# Reshaping a minibinder for a plant NAD(P)-binding protein

The target is an NAD(P)-binding domain-containing protein from flowering plants (Mesangiospermae), and the sequence used here may be just one domain of it.

Target sequence: MAPSTVLVTGAGGRTGQLVYKKLKERVDQYVARGLVRTEESMEKIGGADDVFVGDIRDIASIVPAIQGIDALVILTSAVPKMKPGFDPSKGGRPEFFFEDGAYPEQVDWIGQKNQIDSAKAAGVKQIVLVGSMGGTNPNHPLNSIGNANILVWKRKAEQYLADSGIPYTIIRYIYGNL

The binder is a 74-residue minibinder with four strands and a helix.

Starting design: DNSIDEIIIAVDLKNGKIYLIFIFKDPKTGKIVVIIERNGKQVKVFSYKPSDPNYKENMKKDIKEELKKLEKEQ

The predicted pose of the binder on its target:
Amino acid sequence: MAPSTVLVTGAGGRTGQLVYKKLKERVDQYVARGLVRTEESMEKIGGADDVFVGDIRDIASIVPAIQGIDALVILTSAVPKMKPGFDPSKGGRPEFFFEDGAYPEQVDWIGQKNQIDSAKAAGVKQIVLVGSMGGTNPNHPLNSIGNANILVWKRKAEQYLADSGIPYTIIRYIYGNL
Amino acid sequence: DNSIDEIIIAVDLKNGKIYLIFIFKDPKTGKIVVIIERNGKQVKVFSYKPSDPNYKENMKKDIKEELKKLEKEQ
């Protein structure tokens, strides 16, 4: 049986590095590819010729990584950044923001849509989309992070995948690497 | 360094309450801080020295124990 070619997007992130590494260890079952955002991230995960640099918000940049794969694992997510100056001793909570152009709408919706569209065009056999817990409630507290409605956009991408006709799995979990 | 693990976790307890957990490095003290929060109010705060080889294990235990208490106190 020929090994499956699997692309892991977000391979420069915490979870993505682990998934990419685990696939690389299973050469009898998988041919692993990684998509990272920057050359710096490529070097950080070993810089192998199966790692591609691309931006999911720019569909043309990700096409080379998607061609010829059997499965796509989507681990990309908008990354909130903590505003400086928070003092835990004063009560309250840290404030967060997203860099311009990197909001959940751009990353968790448009970026995920671009990946799904590109995978469909390339004949990809299955997609695993990793989301987060929190249900569909627009008043969920995570939506207040950066006032950016991150779960709303994540759920929109999940529905888009479900409607795509591509065999899929959606994994929703709380961070387990504490 | 902006590679510190600023983590936001939402926990939906069986009692219907939702808490946010923030984990970050405090640049003033160098300590790893955990805040468990609801509706803008700190419920519990832990801090750890990153030089302690057990800090991650202690953090996991402390968070687990606090969430268990919060679930029962409703």
């Amino acid at each position: 049986m020929a090994p499956s070619t699997v692309l892991v997007t977000g391979a420069g992130g915490r979870t993505g590095q682990l998934v990419y590494k685990k696939l690389k260890e299973r050469v009898d079952q998988y041919v692993a590819r990684g998509l990272v955002r920057t050359e710096e991230s490529m070097e950080k995960i070993g810089g192998a010729d199966d790692v591609f640099v691309g931006d999911i918000r720019d569909i043309a940049s990700i096409v080379p990584a998607i061609q010829g794969i059997d499965a796509l694992v989507i681990l990309t997510s908008a990354v909130p950044k903590m505003k400086p100056g928070f003092d835990p001793s004063k009560g309250g909570r840290p404030e967060f923001f997203f860099e311009d152009g990197a909001y959940p709408e751009q990353v968790d919706w448009i970026g995920q849509k671009n990946q799904i569209d590109s995978a469909k065009a390339a004949g990809v056999k299955q997609i695993v989309l990793v989301g987060s817990m929190g249900g569909t409630n627009p008043n969920h507290p995570l939506n207040s992070i950066g006032n950016a409605n991150i779960l709303v956009w994540k759920r929109k991408a999940e529905q888009y995948l479900a409607d795509s006709g591509i065999p899929y799995t959606i994994i929703r979990y709380i961070y387990g690497n504490l | 360094d902006n590679s510190i693990d600023e983590i936001i976790i939402a926990v939906d307890l069986k009692n219907g309450k939702i808490y946010l957990i923030f984990i970050f490095k405090d640049p003033k003290t160098g300590k790893i801080v955990v805040i468990i929060e609801r509706n803008g109010k700190q419920v519990k705060v832990f801090s750890y020295k990153p030089s302690d080889p057990n800090y991650k294990e202690n953090m996991k235990k402390d968070i687990k124990e606090e969430l268990k208490k919060l679930e029962k106190e409703q």

The site is mostly loops. One long stretch of the target supplies Pro80, Met82, Phe86, Pro88, Arg93, Pro94 and Phe96. His140, Pro141, Leu142 and Ile145 form another patch, and Ile174 and Tyr175 a third. The binder lays its strands across them.

None of these binders has been made or tested, so every structure and binding effect here is a prediction. Each trial makes one swap in the working design, the best so far, and is compared with it.

## Trial 1: lysine 60 to glutamine

Swapping lysine 60 to glutamine leaves predicted affinity about the same. This position is on the binder's helix, and neither side chain keeps up a contact with the target, so the lost charge probably matters little. Lys60 stays.

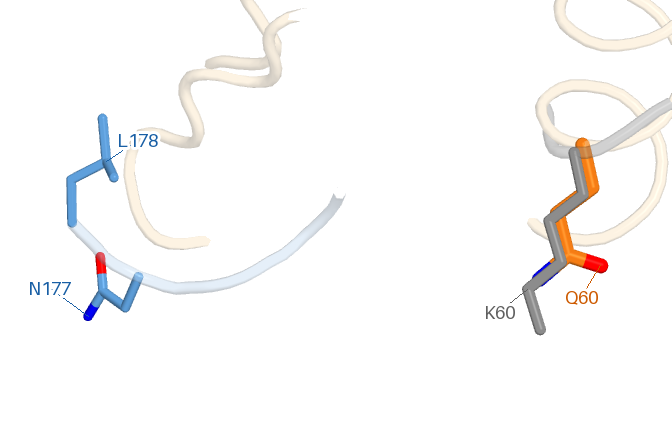
Lysine 60 to glutamine near the target's Asn177 and Leu178, with the old side chain in gray, the new one in orange and target residues in blue. Throughout, dashed lines are the polar contacts of just the one model drawn; a bond that most other predictions lack is treated as absent in the text.

## Trial 2: isoleucine 18 to valine

Predicted affinity is lower with isoleucine 18 changed to valine. Both residues, on the second strand, rest against the target's His140 and Pro141, but valine is a carbon smaller. Elsewhere, the binder's Asp26 settles against the target's Pro88, while its Gln42 loses backbone hydrogen bonds to Pro88 and Gly92 and contact with Gly91. The smaller residue may let the binder shift. Ile18 stays.

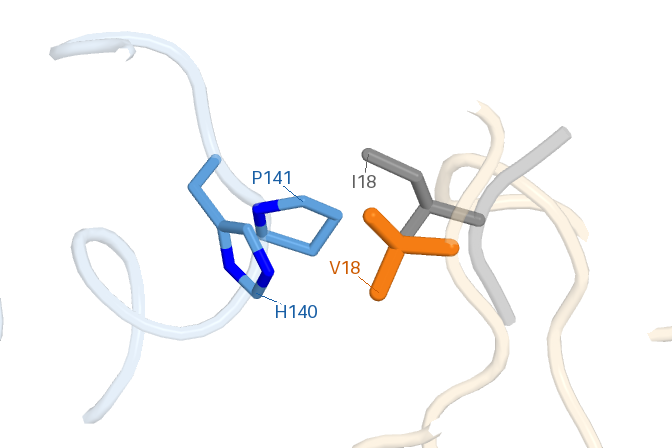
Isoleucine 18 to valine beside the target's His140 and Pro141.

## Trial 3: isoleucine 8 to lysine

Changing isoleucine 8 to lysine lowers predicted affinity. From the first strand, isoleucine nestles among the target's Pro80, Phe96 and Ile145. The lysine variant has no reliable placement on the target, plausibly because these nonpolar neighbors offer nothing to a positive charge. The swap is dropped.

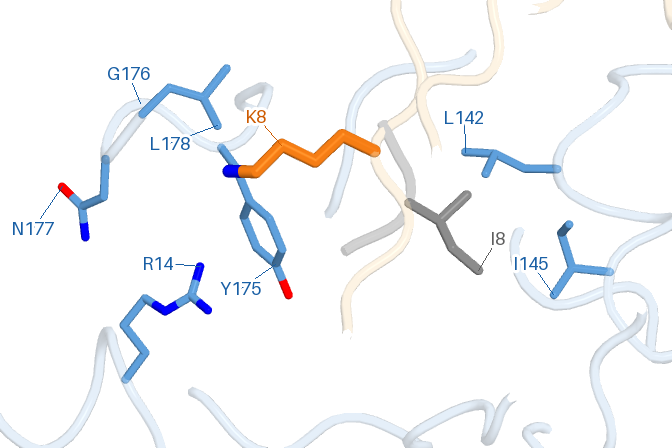
Isoleucine 8 to lysine, overlaid on the earlier design's pose, near the target's Leu142, Ile145 and Tyr175.

## Trial 4: isoleucine 63 to valine

Trimming isoleucine 63 to valine makes little difference to predicted affinity. This helix position has no lasting contact with the target before or after, so there seems to be no interface packing to lose. The working design is unchanged.

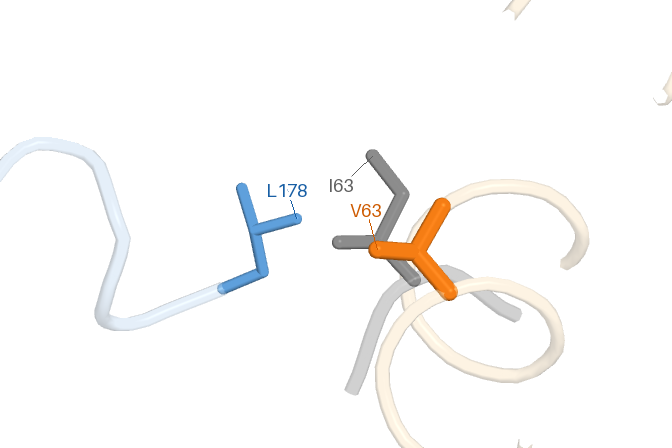
Isoleucine 63 to valine, shown with the target's Leu178.

## Trial 5: isoleucine 35 to methionine

With isoleucine 35 swapped to methionine, predicted affinity is lower. Isoleucine, on the third strand, touches the target's Phe86 and Pro94. Methionine keeps both and reaches Arg93, but the binder's Phe24 loses touch with Pro94. The longer, more flexible chain may disturb its neighbor's fit, and Ile35 remains.

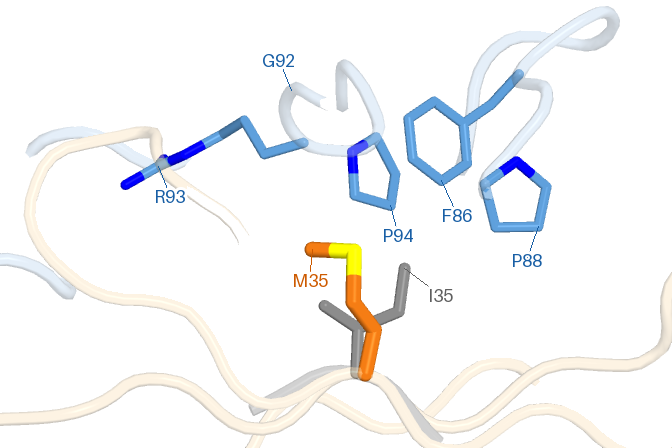
Isoleucine 35 to methionine among the target's Phe86, Arg93 and Pro94.

## Trial 6: aspartate 26 to serine

Replacing aspartate 26 with serine gives lower predicted affinity. The aspartate, on the second strand, only grazes the target's Pro88, yet the serine variant cannot be positioned with confidence. So faint a contact does not explain the loss. Asp26 is kept.

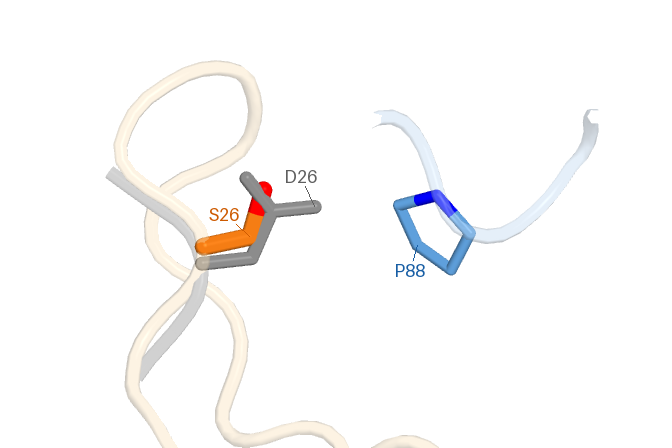
Aspartate 26 to serine next to the target's Pro88.

## Trial 7: glycine 40 to asparagine

Predicted affinity holds about level when glycine 40 becomes asparagine. This loop glycine brushes the target's Gly92 and Arg93, and asparagine adds a hydrogen bond to Arg93. An exposed hydrogen bond competes with water, which may be why it brings no clear gain. Gly40 stays.

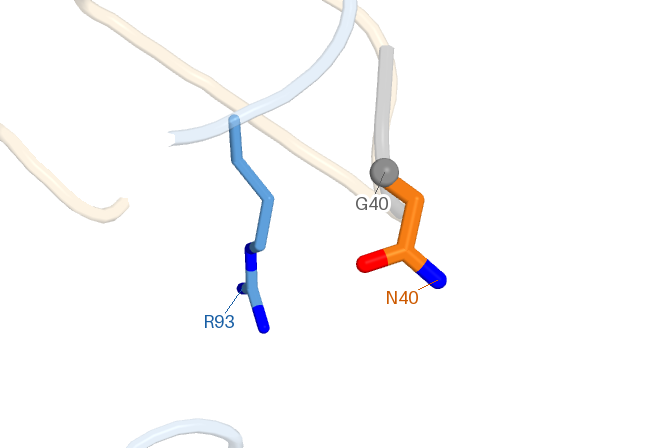
Glycine 40 to asparagine beside the target's Arg93.

## Trial 8: aspartate 12 to tyrosine

Swapping aspartate 12 to tyrosine makes predicted affinity much lower. The first-strand aspartate forms a hydrogen bond with the target's His140, whereas the tyrosine variant has no dependable binding pose. The bulky ring probably both forfeits that bond and crowds the spot. Asp12 is retained.

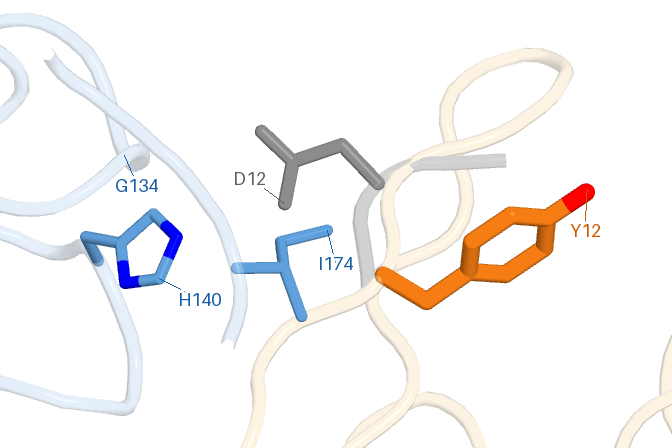
Aspartate 12 to tyrosine, overlaid on the earlier design's pose, near the target's Gly134, His140 and Ile174.

## Trial 9: glutamate 6 to aspartate

Shortening glutamate 6 to aspartate leaves predicted affinity roughly where it was. From the loop before the first strand, glutamate leans on the target's Met82 and hydrogen-bonds to its backbone. Aspartate hardly reaches Met82, suggesting that glutamate's contacts bring little net benefit. The swap is not carried forward.

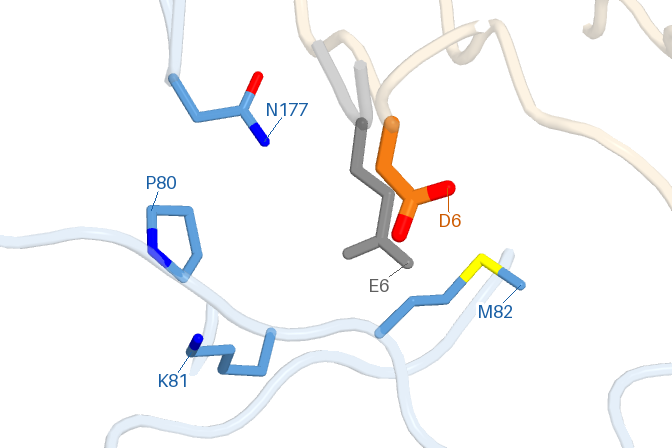
Glutamate 6 to aspartate near the target's Pro80, Lys81 and Met82.

## Trial 10: glutamate 37 to proline

Predicted affinity is far lower after glutamate 37 is swapped to proline. On the third strand, glutamate lies against the target's Arg93 and forms a salt bridge with it. With proline, no trustworthy pose emerges. Proline lacks a backbone NH and restricts backbone shape, so it may well distort the strand. The swap is discarded.

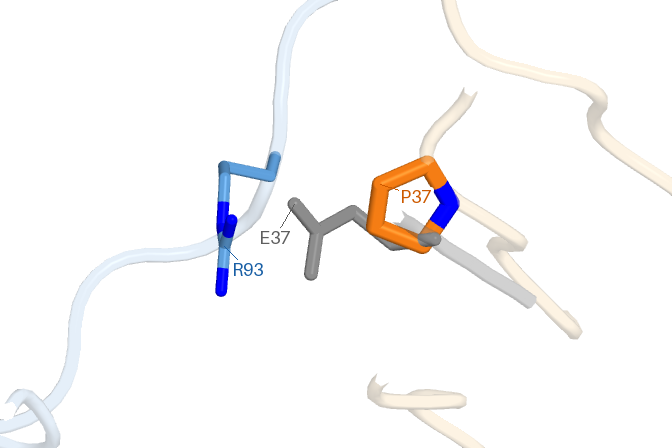
Glutamate 37 to proline beside the target's Arg93.

## Trial 11: leucine 20 to isoleucine

Changing leucine 20 to isoleucine results in lower predicted affinity. Both second-strand residues touch the target's Pro141 and Leu142, and the binder's Asp26 even gains contact with the target's Pro88. The contacts give no clear reason, though isoleucine branches closer to the backbone and may fit less snugly. Leu20 stays.

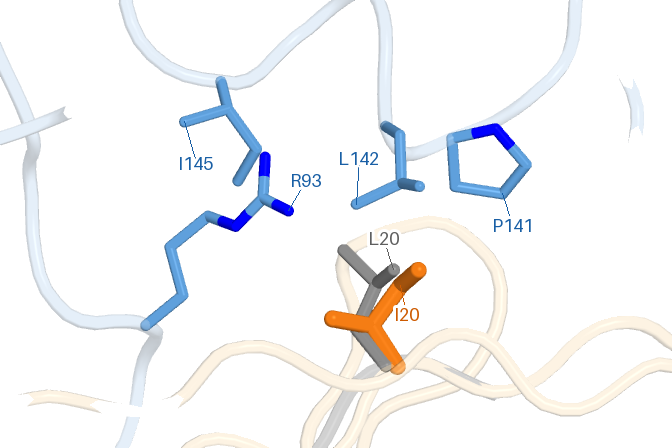
Leucine 20 to isoleucine against the target's Pro141 and Leu142.

## Trial 12: aspartate 26 to threonine

Swapping aspartate 26 to threonine lowers predicted affinity. As with serine, a light touch on the target's Pro88 gives way to an uncertain pose for the whole binder. Both small hydroxyl-bearing residues fare poorly, for reasons the contacts do not reveal. Asp26 remains.

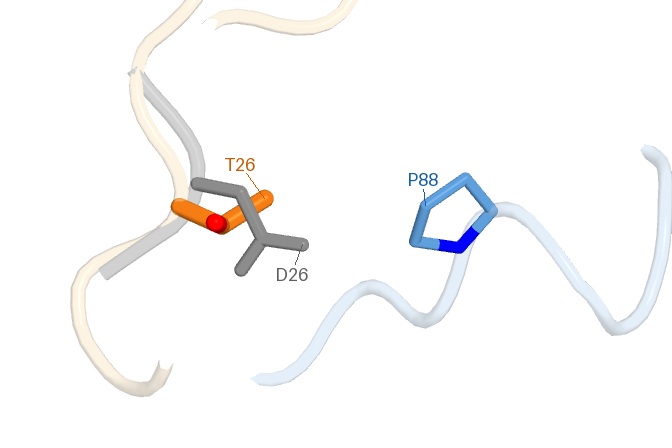
Aspartate 26 to threonine next to the target's Pro88.

## Trial 13: isoleucine 7 to arginine

With isoleucine 7 swapped to arginine, predicted affinity is much higher. The first-strand isoleucine only skims the target's Arg14. Arginine puts a positive charge near that same residue, which would ordinarily repel it, while the binder's Ile9 gains contact with the target's Gly176. The strand may settle better, but these contacts do not account for so large a gain. Arg7 joins the working design.

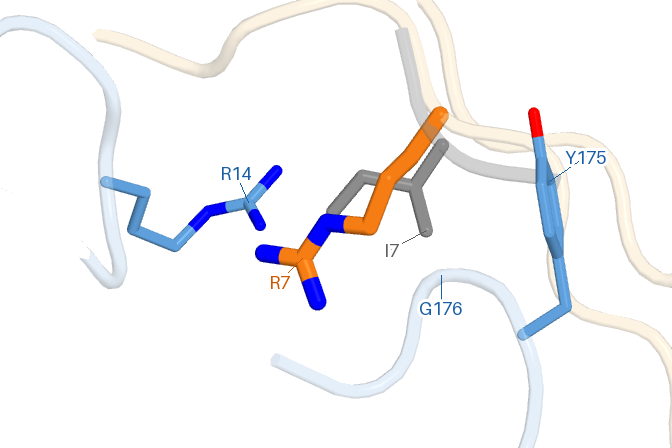
Isoleucine 7 to arginine near the target's Arg14, Tyr175 and Gly176.

## Trial 14: glutamate 37 to tyrosine

Replacing glutamate 37 with tyrosine gives higher predicted affinity. The salt bridge to the target's Arg93 goes, and tyrosine lies against both Gly92 and Arg93, while the binder's Gln42 stops packing against Gly92. An aromatic ring can cover an arginine side chain well, and that may outweigh an exposed charge pair. This also suggests that proline's problem was the backbone rather than the missing charge. Tyr37 is carried forward.

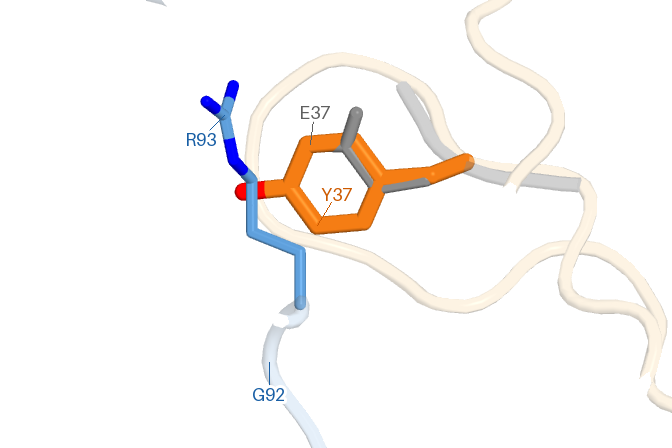
Glutamate 37 to tyrosine against the target's Gly92 and Arg93.

## Trial 15: leucine 20 to arginine

Predicted affinity is much lower when leucine 20 becomes arginine. Leucine covers the target's nonpolar Pro141 and Leu142, and the arginine variant finds no convincing position on the target. A long, charged side chain likely suits this patch poorly. Taken with the isoleucine trial, this hints that both shape and nonpolar character count. Leu20 is kept.

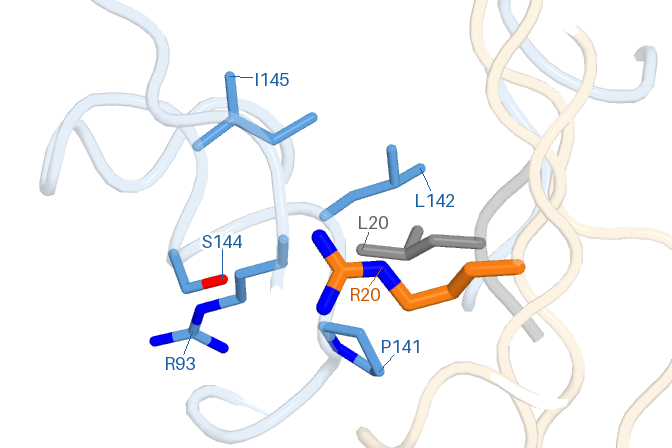
Leucine 20 to arginine near the target's Arg93, Pro141, Leu142 and Ile145.

## Trial 16: glutamate 6 to alanine

Cutting glutamate 6 to alanine makes predicted affinity higher. The hydrogen bond to the backbone of the target's Met82 disappears, but alanine touches both Met82 and Phe96. The start of the binder also engages: its Asp1 forms a salt bridge with the target's Lys81, albeit near the like-charged Glu99, and its Asn2 meets the target's Pro84. A small, uncharged residue may let this loop lie closer than either acidic one does. Ala6 enters the working design.

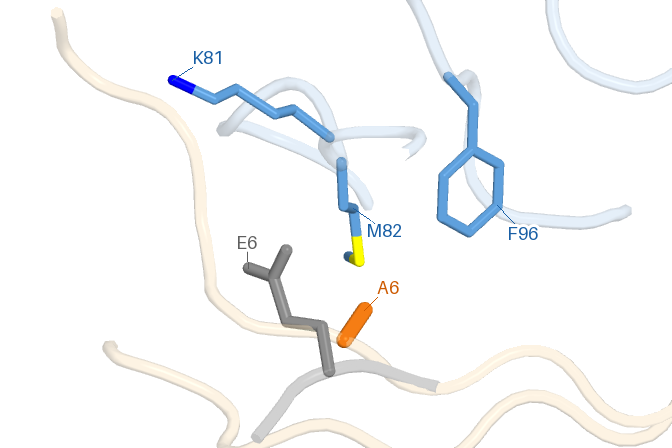
Glutamate 6 to alanine near the target's Lys81, Met82 and Phe96.

## Trial 17: isoleucine 8 to lysine

Swapping isoleucine 8 to lysine in the updated working design leaves predicted affinity far lower. Here isoleucine touches the target's Pro80, Phe96, Ile145 and Tyr175. This time the variant can be placed, and lysine keeps Pro80 and Phe96 but loses Ile145 and Tyr175. Poorer filling and a charge in greasy surroundings are the likely costs. Ile8 stays.

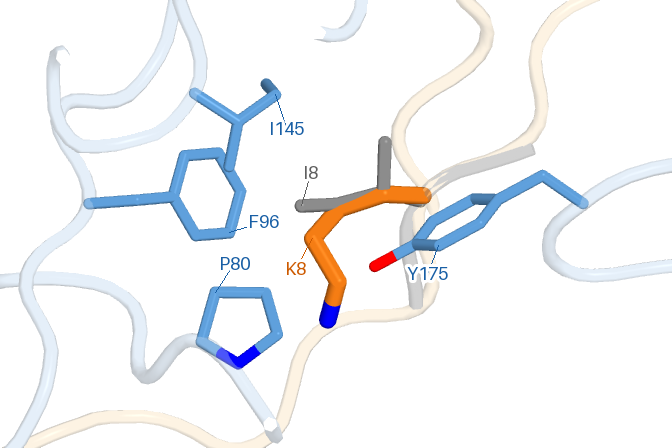
Isoleucine 8 to lysine among the target's Pro80, Phe96, Ile145 and Tyr175.

## Trial 18: aspartate 26 to tryptophan

Changing aspartate 26 to tryptophan leaves predicted affinity essentially unchanged. Where aspartate just brushes the target's Pro88, the large ring rests on Asp87 and Pro88. A negative charge therefore seems dispensable here, at least in this working design, and the added contact may only offset whatever aspartate provided. Asp26 stays.

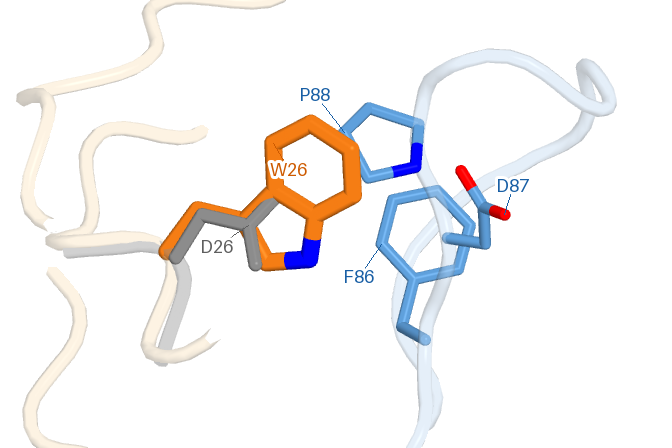
Aspartate 26 to tryptophan near the target's Phe86, Asp87 and Pro88.

## The resulting design

The best design overall comes from trial 16 and combines isoleucine 7 to arginine, glutamate 37 to tyrosine and glutamate 6 to alanine. Its predicted affinity is much higher than the starting design's, and its interface is modelled with confidence.

Final design: DNSIDARIIAVDLKNGKIYLIFIFKDPKTGKIVVIIYRNGKQVKVFSYKPSDPNYKENMKKDIKEELKKLEKEQ

In this complex, the backbones of the binder's Ile4 and Ala10 hydrogen-bond to those of the target's Met82 and Tyr175, respectively. The binder's Arg7, still near the target's Arg14, also hydrogen-bonds to the backbone of Gly176.

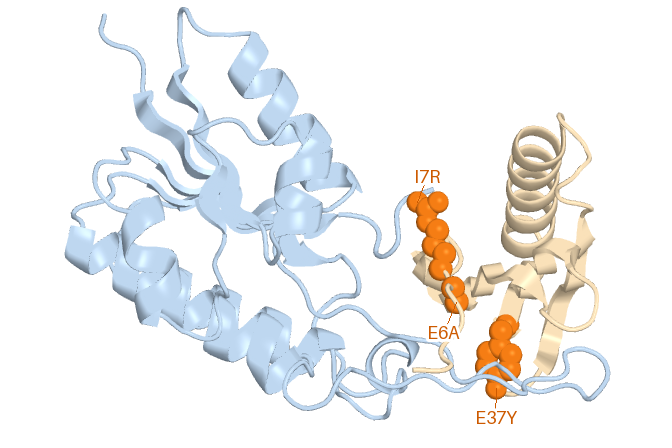
The whole final complex, with the target in pale blue, the binder in pale orange and side chains that differ from the start as orange spheres.

## What this target wants from a binder

The predictions favor well-fitted nonpolar side chains along the binder's strands: Ile8 among the target's Pro80, Phe96, Ile145 and Tyr175, Ile18 on His140 and Pro141, Leu20 on Pro141 and Leu142, and Ile35 on Phe86. The binder's Phe22 and Phe24 also cover the target's long loop, though neither was varied.

Around that core, they favor a small, uncharged residue at binder position 6, arginine at 7, an aromatic ring at 37 against the target's Arg93, and aspartate at 12 to pair with the target's His140. The swaps tried at binder positions 40, 60 and 63 make little predicted difference.

They argue against positive charges at binder positions 8 and 20, a bulky ring at 12, proline at 37, and serine or threonine at 26. Even conservative swaps at 18, 20 and 35 lower predicted affinity, so side-chain shape appears to matter as well as hydrophobicity.